Interviewer: What is the target, and where does the binder sit?

Designer: It is an ArsR family transcriptional regulator from Thermosphaera aggregans. The binder, a nanobody, is modelled against its helices and a loop near its C-terminus. All the structures and binding changes here come from computation rather than measurement.

Interviewer: The target sequence is: MTLDEKIEVVIELLTRVLMKLEKLETELDRAGGDPYVYQISLELATFLSKPIVETLEAARRVYSVIAGFSEIDSISKAIIYVLSACEPYSISEITRKVRELRGSSSRRIISDRLRGLEARGVVVNVGSPQRPRFTLKACGDGKYGREA

The starting nanobody is: EVQLVESGGGLVQPGGSLRLSCAASGRTLSLYSMAWFRQAPGQEREFVAGINWNGGNTLYADSVRGRFTNSRDNSKNTLYLQMNSLRAEDTAVYYCAALLSLSPRINVEPSDYDYWGQGTLVTVSS

A model of the two together, with the target as the first chain:
Amino acid sequence: MTLDEKIEVVIELLTRVLMKLEKLETELDRAGGDPYVYQISLELATFLSKPIVETLEAARRVYSVIAGFSEIDSISKAIIYVLSACEPYSISEITRKVRELRGSSSRRIISDRLRGLEARGVVVNVGSPQRPRFTLKACGDGKYGREA
Amino acid sequence: EVQLVESGGGLVQPGGSLRLSCAASGRTLSLYSMAWFRQAPGQEREFVAGINWNGGNTLYADSVRGRFTNSRDNSKNTLYLQMNSLRAEDTAVYYCAALLSLSPRINVEPSDYDYWGQGTLVTVSS
């Protein structure tokens, strides 16, 4: 199985658990019982499932981007990891987060790598030219359904 | 069960704007992929716009892209469709639809959706 297929299986299984909890809560409520245990279970399952799904989607974004490189330097890879959550970040924020991952980084090197990644269409500036903020292009890409 | 109620339809002149709302009850929408469909008289129901469970992916029919914006406010348990630059061909009954799914995929067929509202009429006429 491909990575995409494995991720889809996990998302489907989580969806099935949520659907079963929803059905059980509905059936007990209709029968005049107390659905409270299933309501709490559905809330907890939702709370736990959302970060799992978000992490799996971030991992998919990283793998899809890296698969497009025949060779990628470790600093550019770290930038892709930082941006995989789809939160727009300034160059200073990216520099700090890359430092957290790698132990060192310089703003100049991060800026140079971001320019290269932007030229390749991997990242986009969603801020202004004077105050740039970057995300992965894949974060705004509706590639599922009719218009990706 | 999820119950969906659309509102905000009405009569508007060409070039005008409307904002449709879809209020949900019974369940929070935060686990649901949501879509707008529309049906003109004598036509089949057609996909207009979709948004996945967390708002991370959106999809628009070509006929509305750039004019319509689909958004969700999970804190208000509501889906919105902002319709700008309206045309006579946008005249239809607009339906809100929901599907429990944590997938990023946005489904475009009416048969994919389990829950439906009763619709709100939008008429674009001079």

Numbering is sequential along each chain, without an antibody scheme. Each round alters the template, the best nanobody so far. What comes of serine 30 to threonine, in CDR1?

Designer: Computed binding goes down. Ser30 hydrogen-bonds to the target's Lys50, whereas the variant has no reliable placement. Threonine keeps the hydroxyl, so its extra methyl may be the difficulty.

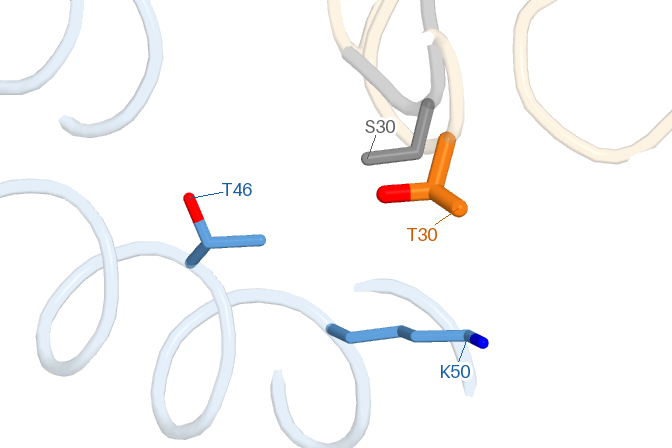
Serine 30 to threonine near target Thr46 and Lys50, with the old side chain gray, the new one orange and target residues blue. Here and below, any dashes link polar atoms that lie close in one sampled model; some don't hold up in repeat predictions, and the text doesn't count them.

Interviewer: What about serine 30 to lysine, with tryptophan 53 to serine and asparagine 54 to aspartate in CDR2?

Designer: Together they are predicted to be very harmful, and no convincing complex forms. Trp53 normally lies against the target's Lys50, Val53 and Glu54, a surface serine could hardly cover. Both new charges may also meet like charges, so the blame cannot be assigned.

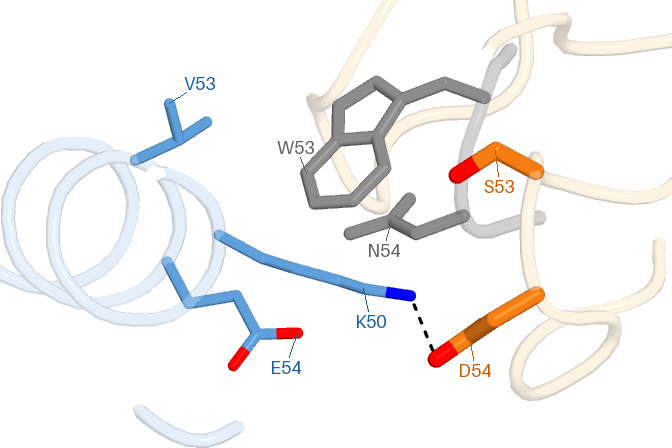
Tryptophan 53 to serine and asparagine 54 to aspartate, beside target Lys50, Val53 and Glu54.

Interviewer: And arginine 27 to lysine, serine 30 to glycine and leucine 102 to tyrosine?

Designer: Computed binding drops sharply, leaving the placement uncertain. In the template, CDR1's Arg27 forms salt bridges with target Glu22 and Glu25, while CDR3's Leu102 rests on target Leu18 and Val53. Tyrosine might crowd that patch, and glycine lacks serine's hydroxyl, but neither effect is isolated.

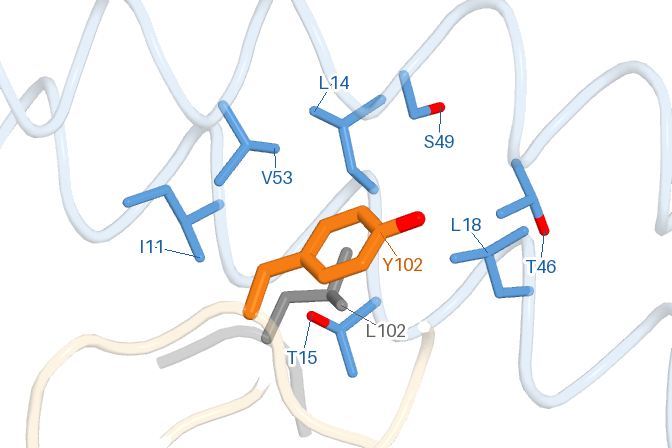
Leucine 102 to tyrosine among target Leu14, Thr15, Leu18 and Val53.

Interviewer: How does serine 101 to threonine, in CDR3, fare?

Designer: It is predicted to be helpful and enters the template. Either residue only grazes target Thr15. Elsewhere, the binder's Tyr115 gains a hydrogen bond to target Glu22, while its Pro104 loses contact with target Tyr144. The branched side chain may act indirectly, by adjusting the loop.

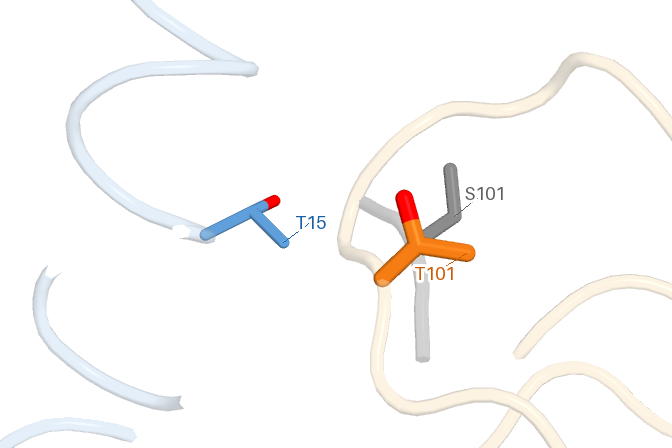
Serine 101 to threonine beside target Thr15.

Interviewer: What does leucine 31 to threonine do in CDR1?

Designer: Computed binding goes up, so this substitution is carried forward. The template's Leu31 contacts target Thr46, and Thr31 touches Leu18 as well. The binder's Asn57 and Pro104 also regain target Tyr144. Perhaps a shorter side chain lets the nanobody settle more evenly.

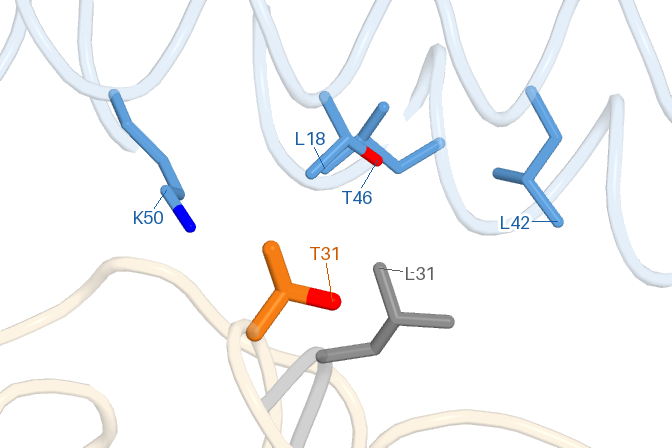
Leucine 31 to threonine near target Leu18, Leu42, Thr46 and Lys50.

Interviewer: What about arginine 27 to lysine alone?

Designer: That is predicted to be harmless, with no gain, so the template keeps arginine. Lysine holds the salt bridge to target Glu25 but gives up Glu22 and Leu42. A positive charge may suffice, which points to the other substitutions in the earlier combination, although the template has since changed.

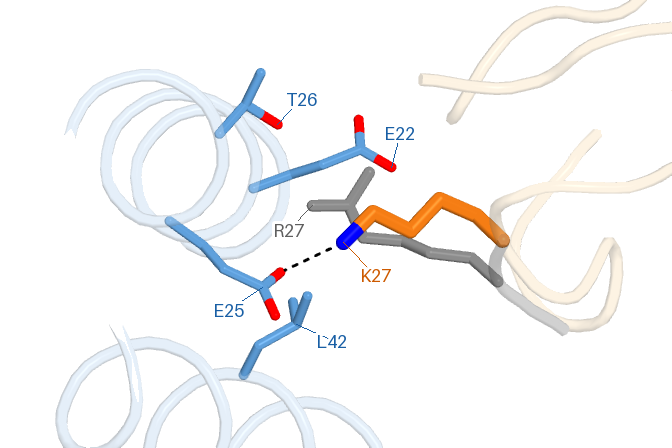
Arginine 27 to lysine near target Glu22, Glu25, Thr26 and Leu42.

Interviewer: The next round combines serine 30 to arginine, threonine 101 to serine and serine 103 to threonine.

Designer: Computed binding falls a long way. Arg30 loses the hydrogen bond to target Lys50, which may repel it, and the helpful Thr101 is undone. Thr103 gains packing against target Ile11, and the binder's Arg105 pairs with target Glu8, but these do not compensate. Each substitution's share is unclear.

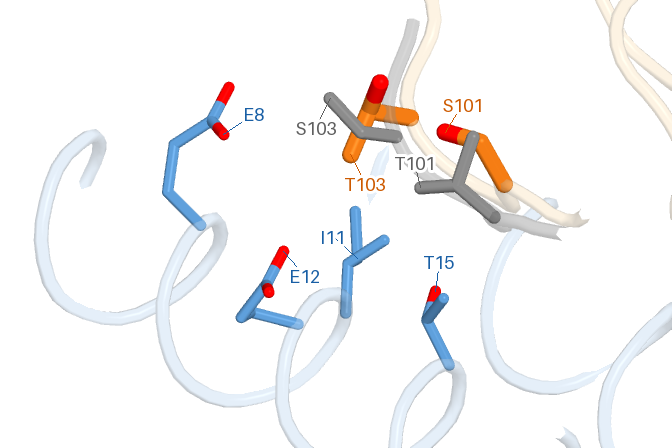
Serine 103 to threonine and threonine 101 to serine, near target Glu8, Ile11 and Thr15.

Interviewer: And asparagine 54 to aspartate by itself?

Designer: It is predicted to be very harmful. The binder's Asn54 only brushes the target's Glu54, and aspartate makes no lasting contact, so the contacts hardly explain the size of the loss. Repulsion between nearby carboxylates is a plausible cause.

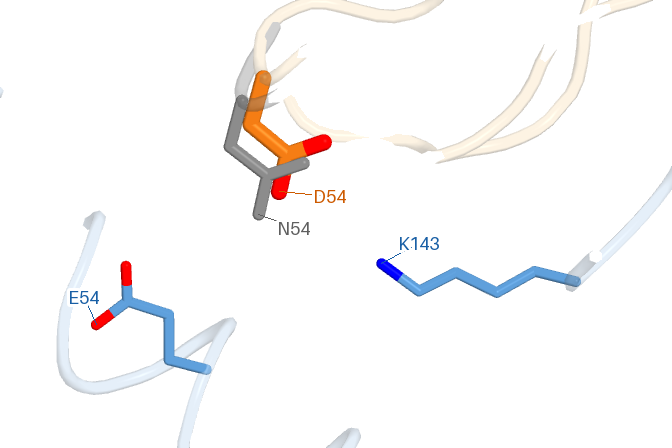
Asparagine 54 to aspartate near target Glu54 and Lys143.

Interviewer: What follows from serine 30 to aspartate, threonine 31 to serine and tyrosine 115 to glutamine?

Designer: Computed binding stays about level, and the template stands. Asp30 makes a salt bridge with target Lys50. However, Ser31 scarcely reaches target Leu18 and Thr46, and binder positions 32 and 115 both lose their hydrogen bonds to target Glu22. Gains and losses may cancel.

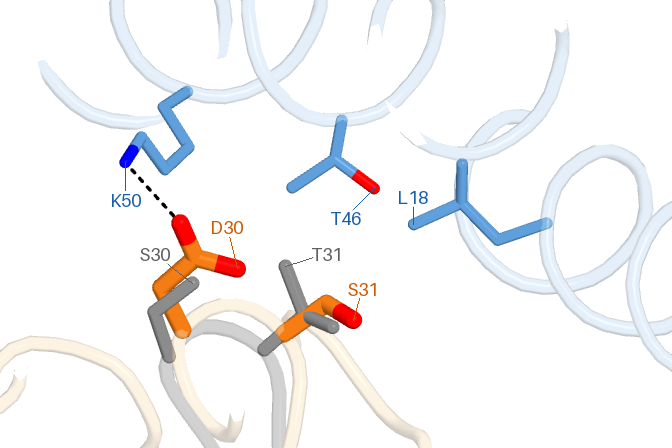
Threonine 31 to serine and serine 30 to aspartate, beside target Leu18, Thr46 and Lys50.

Interviewer: How about asparagine 57 to glutamate, leucine 100 to valine and valine 108 to aspartate?

Designer: Computed binding goes down steeply, with no dependable bound arrangement. In the template, Leu100 covers target Leu18, Met19 and Glu22. On the target's loop, Asn57 meets Gly142 and Tyr144, and Val108 meets Arg146. Valine may be too short at position 100, or the new charges may disrupt packing.

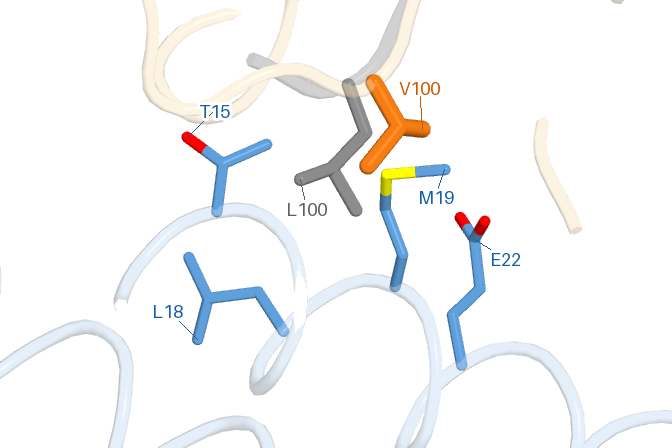
Leucine 100 to valine, overlaid on the template's pose, near target Leu18, Met19 and Glu22.

Interviewer: And serine 30 to aspartate, leucine 99 to tyrosine and leucine 100 to isoleucine?

Designer: This set is predicted to be helpful and becomes the template. Asp30 lies against target Lys50, replacing a hydrogen bond with a salt bridge. Ile100 keeps leucine's partners, and position 99 has no consistent target contact before or after. The charge pair is a tempting explanation, but no variant isolates it. The gain comes despite the binder's Asp114 approaching target Glu22, a like charge.

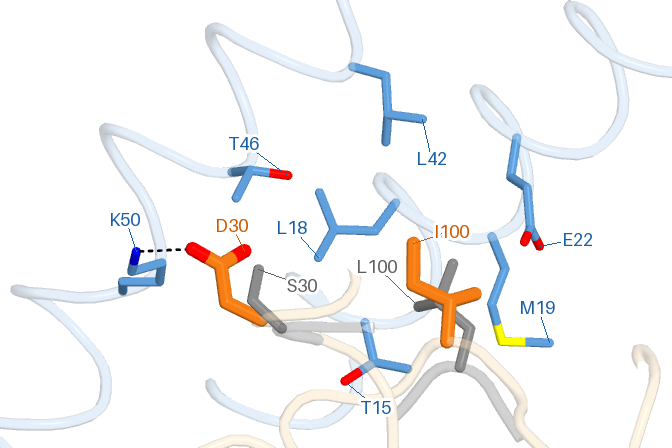
Leucine 100 to isoleucine and serine 30 to aspartate, with target Leu18, Met19, Glu22 and Lys50.

Interviewer: What does tyrosine 32 to arginine do in CDR1?

Designer: Computed binding goes down. Tyr32 both hydrogen-bonds to target Glu22 and leans against it. Arginine offers a salt bridge instead, while the binder's Asp30 and Thr31 lose their packing against target Lys50. The ring's fit seems to matter more than an added charge pair.

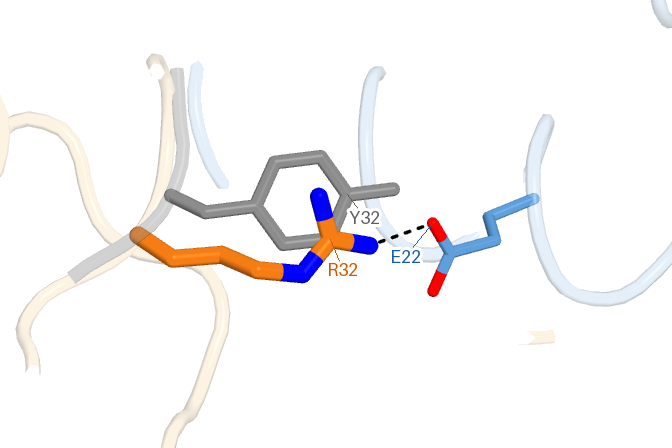
Tyrosine 32 to arginine beside target Glu22.

Interviewer: What about leucine 102 to glutamine?

Designer: The substitution is predicted to be severely harmful, and the nanobody cannot be placed with confidence. Leu102 nestles against target Leu14, Leu18 and Val53, with its backbone hydrogen-bonded to Thr15. A polar amide probably suits that oily patch poorly.

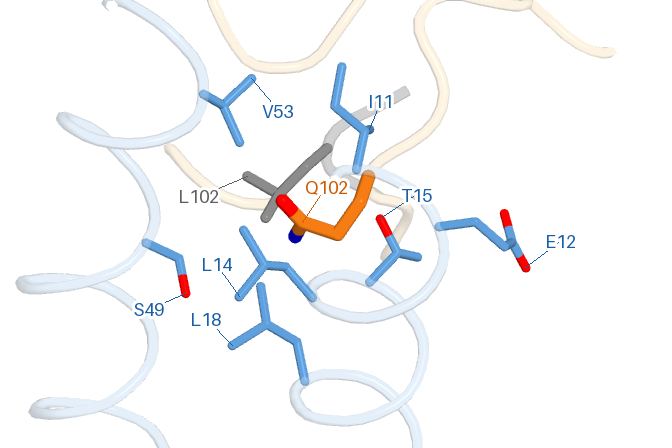
Leucine 102 to glutamine, overlaid on the template's pose, among target Leu14, Thr15, Leu18 and Val53.

Interviewer: And aspartate 112 to asparagine, further along CDR3?

Designer: Computed binding is essentially unchanged, and the template stays. Neither residue holds a contact with the target, so this charge appears to contribute little.

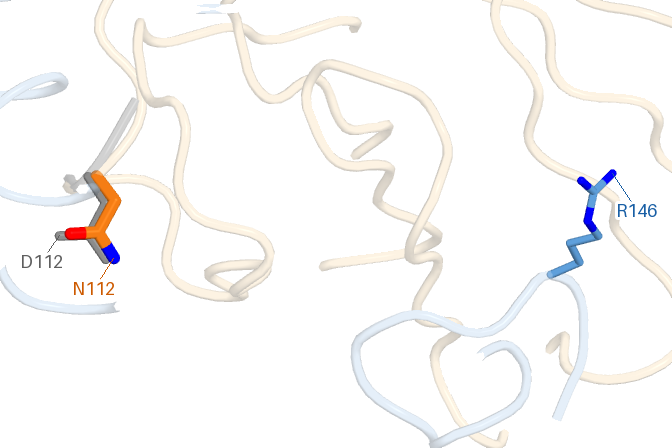
Aspartate 112 to asparagine, shown with target Arg146.

Interviewer: What about aspartate 112 to glutamate?

Designer: It is predicted to be harmless too, and is not adopted. The longer acid still finds no regular partner, consistent with a position outside the interface.

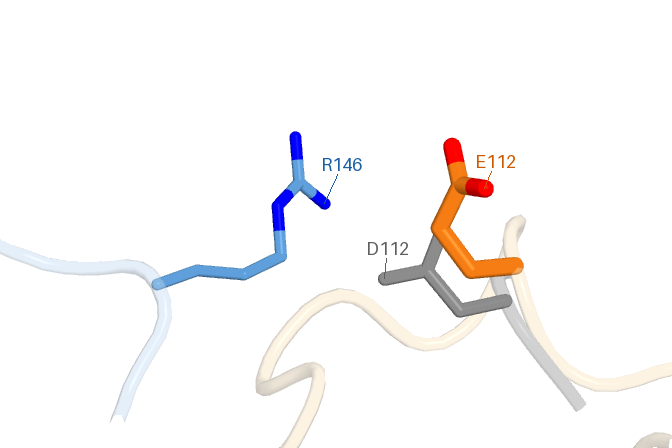
Aspartate 112 to glutamate, shown with target Arg146.

Interviewer: How does leucine 102 to glutamate fare?

Designer: Computed binding plunges, and no trustworthy complex emerges. Replacing leucine against target Leu14, Leu18 and Val53 would mean stripping water from a charge, which is probably too costly. That fits the glutamine result.

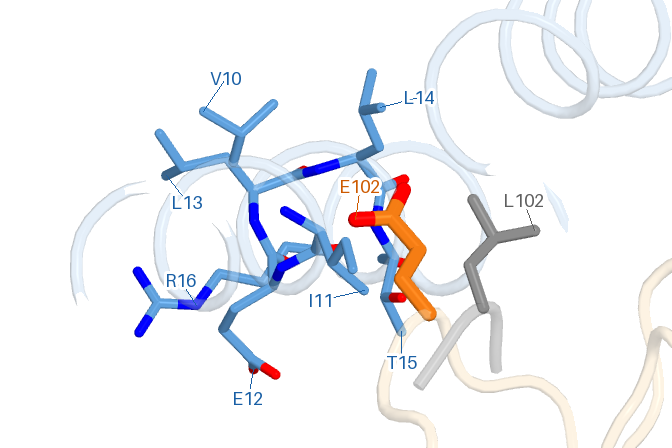
Leucine 102 to glutamate, overlaid on the template's pose, near target Ile11, Leu14 and Thr15.

Interviewer: Which design comes out best overall?

Designer: The one carrying Asp30, Thr31, Tyr99, Ile100 and Thr101. Its predicted binding is far better than the starting design's, with moderate confidence in the modelled interface.

Its sequence is: EVQLVESGGGLVQPGGSLRLSCAASGRTLDTYSMAWFRQAPGQEREFVAGINWNGGNTLYADSVRGRFTNSRDNSKNTLYLQMNSLRAEDTAVYYCAAYITLSPRINVEPSDYDYWGQGTLVTVSS

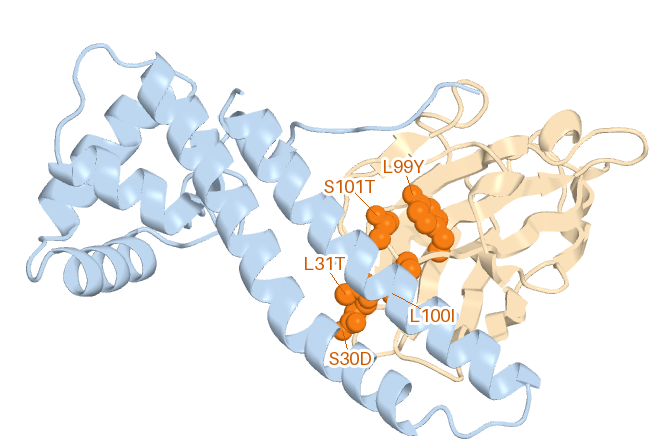
The final complex, with the target pale blue, the binder pale orange and side chains that differ from the start as orange spheres.

Interviewer: So what does this target want from a binder?

Designer: The predictions favor a hydrophobic center with matched polar edges. In the center, they favor leucine at binder position 102, against target Leu14, Leu18 and Val53, and isoleucine or leucine at 100, against Leu18 and Met19. Threonine is preferred at 31 and 101. Trp53 supplies broad packing, though it is never changed alone.

At the edges, they favor a positive residue at 27 facing target Glu25, and tyrosine at 32 facing Glu22, which the binder's Tyr115 also engages. Aspartate at 30 complements target Lys50, with support only from combinations.

They argue against polar or charged residues at 102, aspartate at 54, arginine at 32 and threonine at 30. Less certainly, they also disfavor a positive charge at 30, beside the target's lysine.